Mutating a nanobody against a HEPN domain-containing protein

The target is a HEPN domain-containing protein from Betaproteobacteria: MTDEAKFNRFSIALKDFEKAKAFLAEAKNQQYGGLIHEALVFSAIICYFRPFTHNEKDPNSAAAPKLELSDFAPLSPDELCIHEICKELRNKALAHAEIKHHPTRLDRETGLISSAIFSLVGRAPDLEGLSELICKFIKQCHNKRADYVHAVRAP

The starting nanobody, numbered sequentially along its chain, is: QVQLVESGGGLVQAGGSLRLSCVVSGSVTRVLNMGWYRQAPGKQRELVAAIFGSGRTEYVDSVKGRFTISKDNAKKTVYLQMNSLKPEDTADYFCNLLLLRGGIREVWGQGTQVTVSS

Predicted starting complex, target first:
């Protein structure tokens, strides 16, 4: 992986982490469990986890490979739990979205059309813990990409 | 197999207090959170309070300042202290446990009835 690619993957991740942090900050101003709060928490989880996923729609992009947890300082057990909750909630949300793209699935016995609505109420991670973890990743991304700043500047 | 058993419900006058208990039995691995939910007749089950592994808590607005969720890890028990009870708090109260075991799994208790008279 080139030094430019190493710089860029942290820079892209920083944008996602900052957006996730902003969504969580605004969620604190909303009624817990209300529609806006749920939407902001969902958005934060999506943005938080994006740096750790492959870009499946751009498989030939070698410029910014995904991050691994091993790119960062080891997580505490609580931090790892938060990370795994975010992964699971993101995966459930994506599965729900794909069902909506195929609305012809009908359970004839119950009359339900893949309408099980994913809800974050009571399932959200510890949001203060997530915000703290994001801040740790932001700081580490800044520090780690500093080693490669020469790759994106003219001599 | 994980089981949840609630207790502590009953009839109480408005302004009174109750303490619900939820005892967790069975082999429990990675617990994400525990919570209390309630369901009034003809209504959907709603979250009341949640407690996370860190000890952090969340409450719906209607119970903030009146209800307190807590846990005792040694006894594998989660509590809901309900103060300043109102007739609107009348419901079946359910304990919930979220686990990470190949995915998010939910375990529910049988519920305990709380009735608040005016």
């Amino acid at each position: 992986m080139t030094d430019e690619a190493k710089f860029n993957r942290f820079s892209i991740a920083l944008k996602d982490f900052e957006k996730a942090k902003a969504f969580l900050a605004e969620a604190k101003n909303q009624q817990y469990g209300g529609l806006i709060h749920e939407a902001l928490v969902f958005s934060a989880i999506i943005c938080y986890f994006r740096p750790f996923t492959h870009n499946e729609k751009d498989p030939n992009s070698a410029a910014a490979p995904k991050l691994e947890l091993s790119d960062f300082a080891p997580l505490s057990p609580d931090e790892l739990c938060i990370h795994e909750i975010c992964k699971e909630l993101r995966n459930k949300a994506l599965a729900h979205a794909e069902i909506k793209h195929h609305p012809t699935r009908l359970d004839r016995e119950t009359g339900l059309i893949s309408s099980a609505i994913f809800s974050l109420v009571g399932r959200a991670p510890d949001l203060e813990g997530l915000s703290e973890l994001i801040c740790k990743f932001i700081k580490q991304c800044h520090n780690k990409r500093a080693d490669y700043v020469h790759a994106v500047r003219a001599p | 197999q994980v089981q949840l058993v609630e207790s502590g419900g009953g009839l109480v006058q408005a302004g009174g207090s109750l303490r619900l208990s939820c005892v967790v039995s069975g082999s429990v691995t990675r617990v994400l959170n525990m919570g209390w939910y309630r369901q009034a007749p003809g209504k959907q089950r709603e979250l009341v309070a949640a407690i996370f592994g860190s000890g952090r808590t969340e409450y719906v607005d209607s119970v903030k300042g009146r209800f307190t969720i807590s846990k005792d890890n040694a006894k594998k028990t989660v509590y809901l202290q309900m103060n300043s009870l109102k007739p609107e708090d009348t419901a079946d109260y359910f304990c919930n446990l979220l686990l990470l075991r190949g995915g998010i799994r939910e375990v529910w208790g049988q519920g305990t009835q709380v009735t608040v008279s005016s």

All structures and binding outcomes here are predictions from modelled complexes, not measurements.

1. Against the starting design, the initial reference, F52->H + R56->K + L98->N + E106->W loses heavily on predicted affinity. In the reference, binder F52 lies against target P125 and D126, R56 forms salt bridges with target D126, E128 and E132, and L98 and E106 meet target R123. The variant has no reliable placement, so the loss cannot be traced to one mutation.

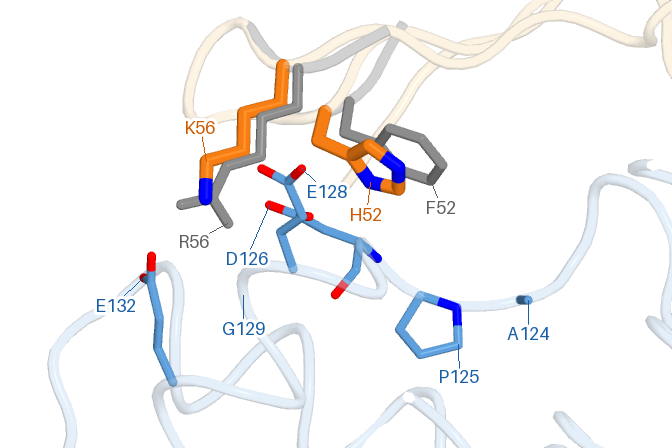
Binder R56->K and F52->H near target P125, D126, E128 and E132, with old side chains gray, new ones orange and target residues blue. These views use one predicted model apiece and draw its polar contacts as dashes; the text follows the consensus of the predictions, so the two can differ.

2. With L32->I + R56->N + L99->G + I104->L, binding is expected to fall far below the reference. Binder L32 originally touches target I85, and I104 touches target E88 and L89, while L99 has no lasting partner. Asparagine removes the charge at 56 and glycine may loosen CDR3, but the modelled complex is too uncertain to test either explanation.

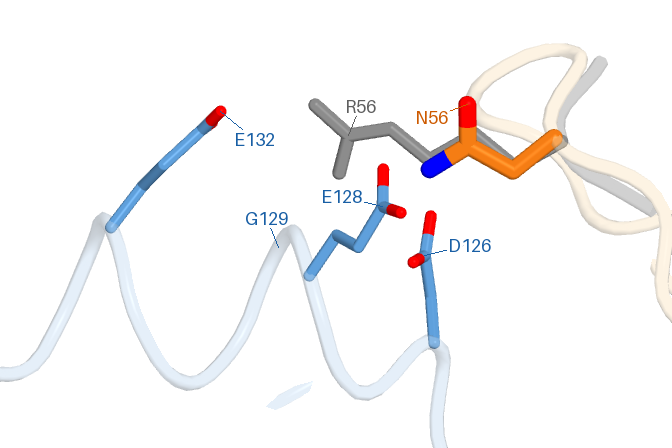
Binder R56->N near target D126, E128 and E132, with the variant overlaid on the earlier design's pose.

3. The predicted effect of F52->R is weaker binding than the reference. No dependable complex emerges. This CDR2 position faces target P125, whose ring plausibly suits a flat aromatic neighbour better than a flexible cation, even with the target's acidic D126 close by.

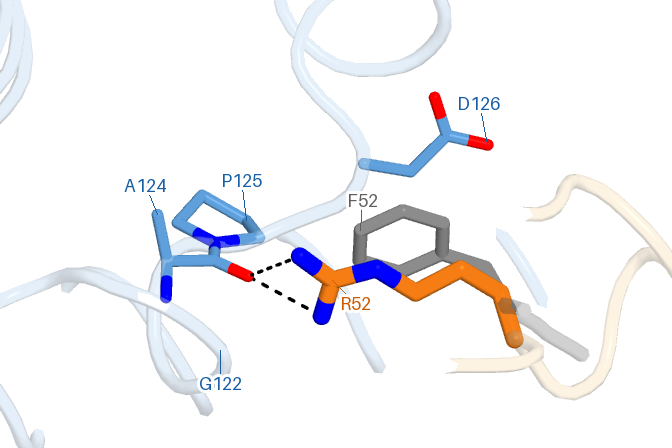
Binder F52->R beside target P125 and D126.

4. Against the reference, L98->Y loses on computed affinity. The original CDR3 leucine rests against target R123. Tyrosine may be too bulky there, although the variant's position on the target is unresolved.

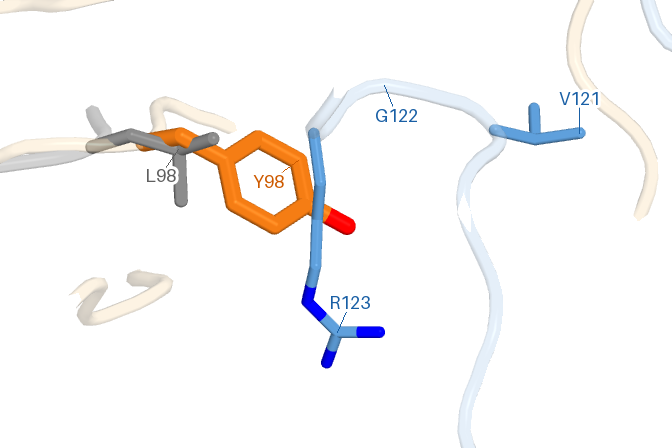
Binder L98->Y beside target V121, G122 and R123.

5. With F52->Q, binding is expected to decrease relative to the reference, and the pose is again uncertain. An uncharged polar side chain also fails to replace phenylalanine, suggesting that the ring's contact with target P125 and D126 matters.

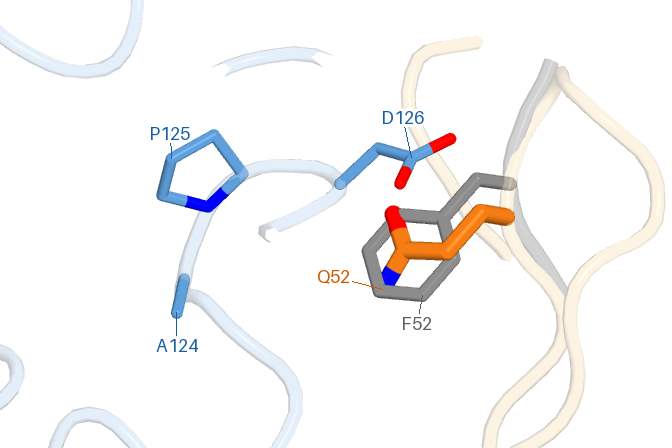
Binder F52->Q beside target A124, P125 and D126.

6. The predicted effect of N33->S + F52->Y + G103->P + E106->Y is a large reduction in binding. Tyrosine keeps the ring at 52, but the set alters binder N33, which hydrogen-bonds to the backbone of target G122, and removes E106's salt bridge to target R123. Proline also constrains CDR3 near target E88. Without a trustworthy pose, these effects cannot be separated.

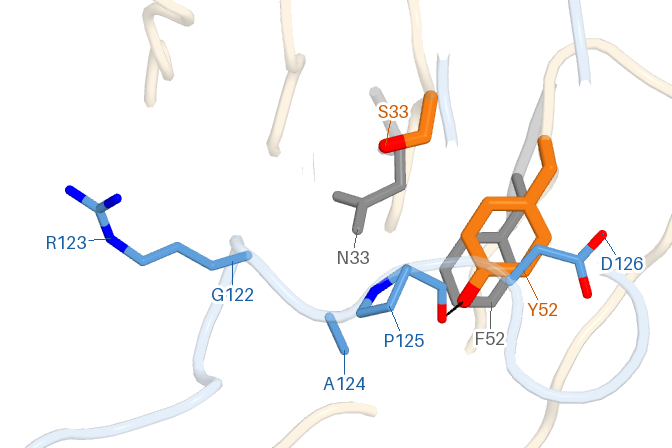
Binder F52->Y and N33->S along target G122 to D126.

7. V31->I + R56->K + L98->A + I104->V loses badly to the reference on predicted affinity. Binder V31 has no persistent contact, and lysine preserves the charge at 56. The smaller side chains at 98 and 104 may cover target R123 and L89 less well, but the model yields no firm arrangement to confirm this.

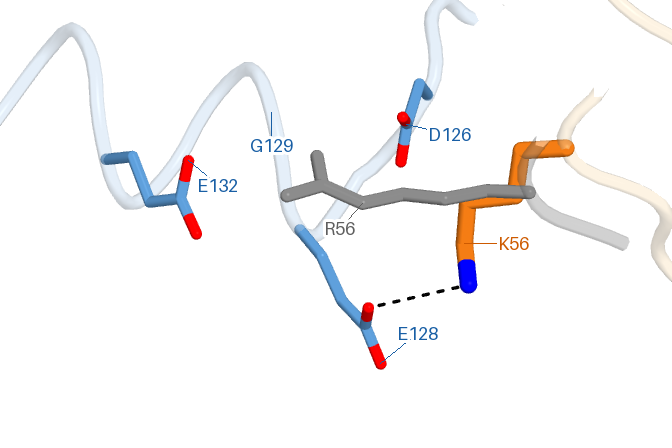
Binder R56->K near target D126, E128 and E132.

8. With I104->L alone, binding is expected to increase, and this variant becomes the reference. The CDR3 side chain keeps target L89 and exchanges target E88 for L120. Moving the branch point away from the backbone plausibly improves this hydrophobic fit. Binder N33 switches its hydrogen bond from the backbone of target G122 to that of R123, and binder Y37 bonds to R123 too, while binder L47 and L98 leave target V121 and R123, respectively. The same mutation was present in round 2, showing how a combination can hide a useful change.

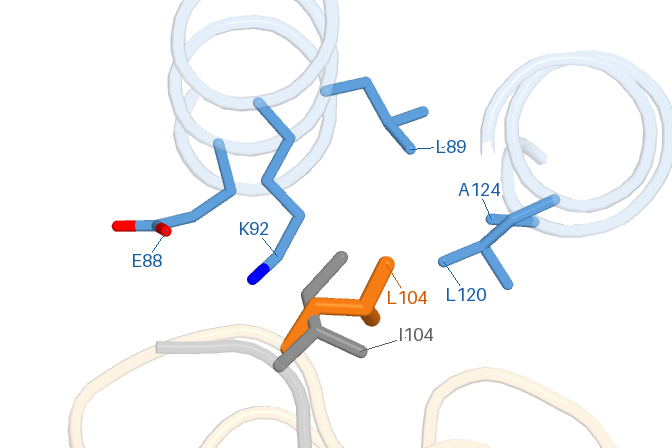
Binder I104->L among target E88, L89, K92 and L120.

9. Judged against the reference, A50->L + S54->V + N96->I + L100->M reduces predicted binding. Binder S54 hydrogen-bonds to target D126, which valine's side chain cannot do, and V54 meets target D78 instead. Binder L50 reaches target G122, I96 gives up a faint contact with target R123, and position 100 moves from target E84 to E88. The pose shifts, breaking the bonds from binder N33 and Y37 to R123. Lost hydrogen bonds may outweigh the added hydrophobic contact.

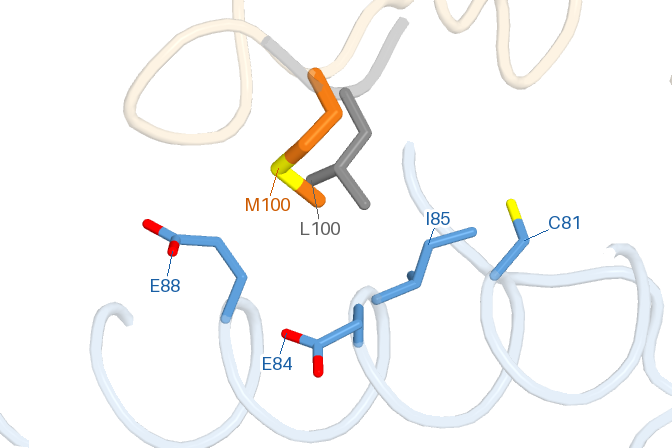
Binder L100->M beside target C81, E84, I85 and E88.

10. Against the reference, E58->G loses on modelled affinity. The CDR2 glutamate lies against target Y32, which glycine only grazes. The binder shifts and its N33 and Y37 lose their bonds to target R123, although its L32 and L47 gain contacts. The glutamate side chain probably helps seat the nanobody.

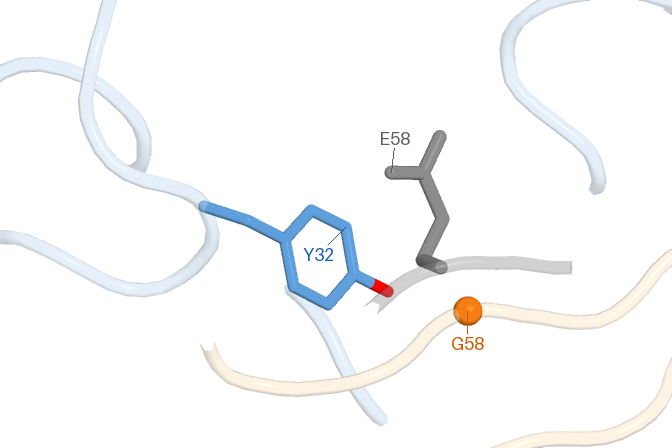
Binder E58->G beside target Y32.

11. With L32->V + F52->Y + G53->P + R56->N, binding is expected to increase, and the reference now carries these mutations along with L104. Binder Y52 retains the ring contact with target P125 and D126 and adds hydrogen bonds to the backbone of A124 and P125. Binder N56 trades a salt bridge to target D126 for a hydrogen bond and leaves E128. Binder V32 still touches target I85, while P53 has no stable partner but may stiffen CDR2. The pose shifts, returning binder N33, L47 and L98 to target G122, V121 and R123, respectively, and releasing binder Y37. The new backbone bonds are a plausible source of the gain, but no mutation is isolated, and Y52 and N56 each appeared earlier in losing sets.

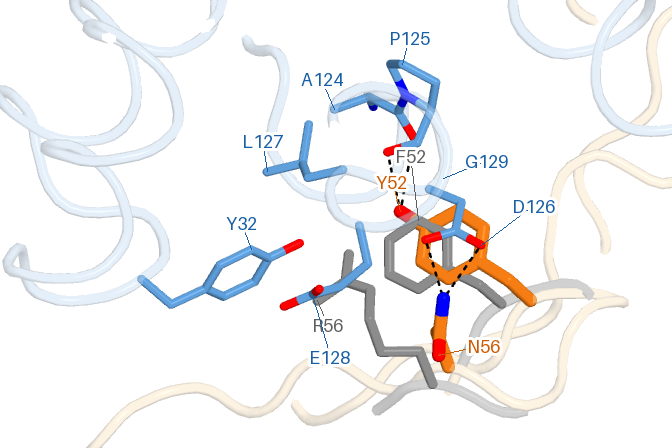
Binder F52->Y and R56->N along target A124 to G129.

12. The computed effect of R30->I + Y52->W + Y59->F + E106->N is a steep reduction in binding from the reference. Binder W52 still covers target P125 and D126 but lacks tyrosine's backbone hydrogen bonds. Binder I30 touches target C81 in place of a salt bridge to E84, and position 59 remains marginal to target Y32. Binder N106 loses the salt bridge to target R123, and L98 also leaves that residue. The polar losses may add up.

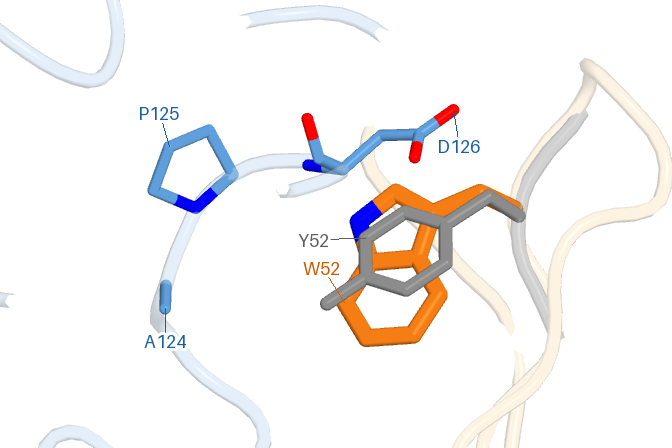
Binder Y52->W beside target A124, P125 and D126.

13. Against the reference, N56->K loses on predicted affinity. Lysine forms a salt bridge with target D126 and reaches E128, but the hydrogen bonds to D126 from both position 56 and binder S54 disappear. Short polar side chains acting together seem to serve this aspartate better than a long cation does.

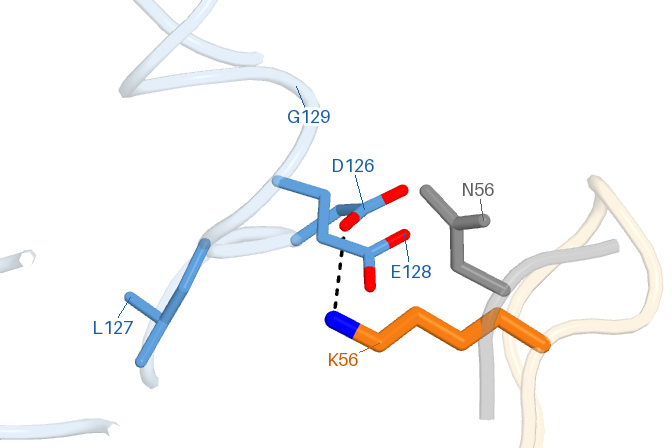
Binder N56->K beside target D126 and E128.

14. With E106->Q, binding is expected to stay about level, and the reference is retained. The salt bridge to target R123 dwindles to a slight contact. That ion pair apparently contributes little, perhaps because the cost of shedding water offsets the attraction, which makes it an unlikely explanation for round 12.

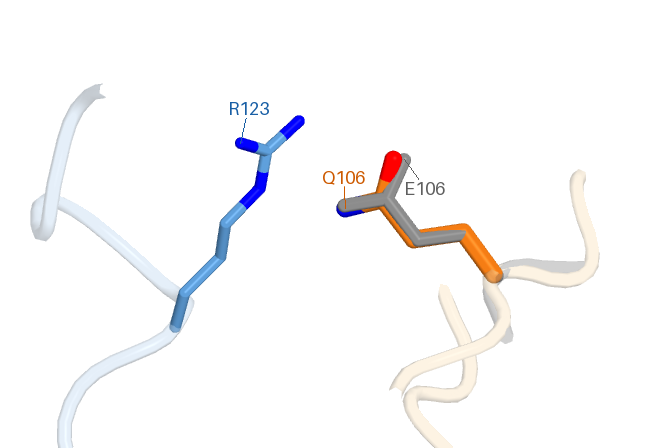
Binder E106->Q beside target R123.

15. The predicted effect of V32->D + Y59->W + L98->I + G103->A on binding is roughly neutral, and the reference stands. Binder D32 still touches target I85, while W59 and A103 stay peripheral to target Y32 and E88. Binder I98 leaves target R123 and only brushes G122. Binder L100 gains target E88 as R30 loses its salt bridge to E84. These positions may be tolerant, or the effects may cancel.

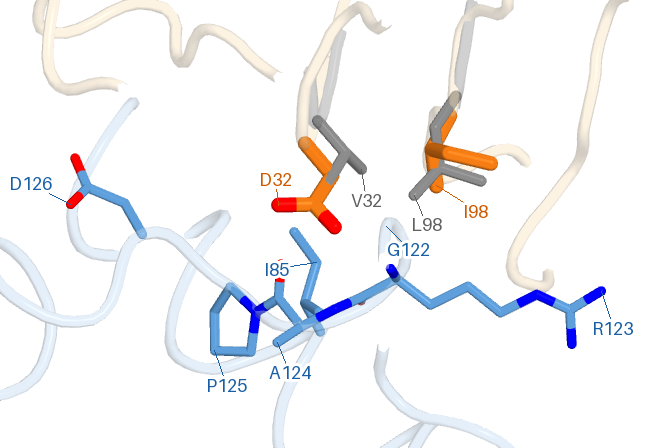
Binder V32->D and L98->I near target I85, G122 and R123.

The best design comes from round 11 and carries L32->V + F52->Y + G53->P + R56->N + I104->L. It is predicted to bind far better than the start, with moderate confidence in the modelled interface.

Its sequence is: QVQLVESGGGLVQAGGSLRLSCVVSGSVTRVVNMGWYRQAPGKQRELVAAIYPSGNTEYVDSVKGRFTISKDNAKKTVYLQMNSLKPEDTADYFCNLLLLRGGLREVWGQGTQVTVSS

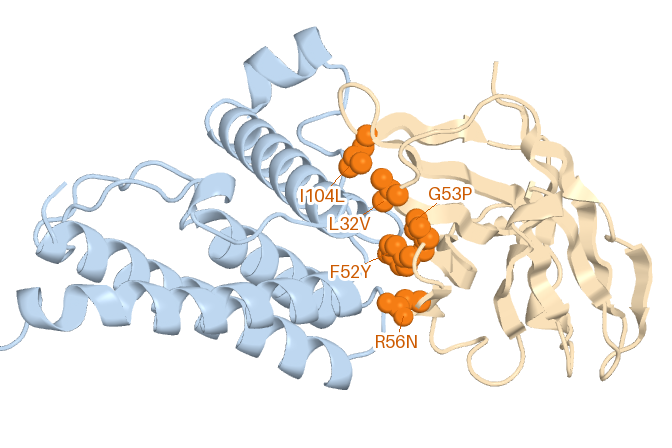
The final complex, with the target pale blue, the binder pale orange and side chains that differ from the start shown as orange spheres.

The predictions favor a binder that grips the target loop from V121 to D126 and leans on the helix spanning C81 to L89. On the loop, they favor an aromatic ring at binder 52 against target P125, preferably tyrosine with its backbone hydrogen bonds, and short polar S54 and N56 for target D126. Binder N33 supplies another backbone bond, though it was never changed alone. On the helix, they favor leucine at binder 104 against target L89, with V32 and L100 supporting it. Binder L47 and E58 rest on target Y32, and the side chain at 58 is worth keeping.

The changes to avoid in the binder are arginine or glutamine at 52, lysine in place of N56, glycine at 58 and tyrosine at 98. The charge at binder 106 appears dispensable. In these models, shape and well-placed hydrogen bonds seem to count for more than added salt bridges.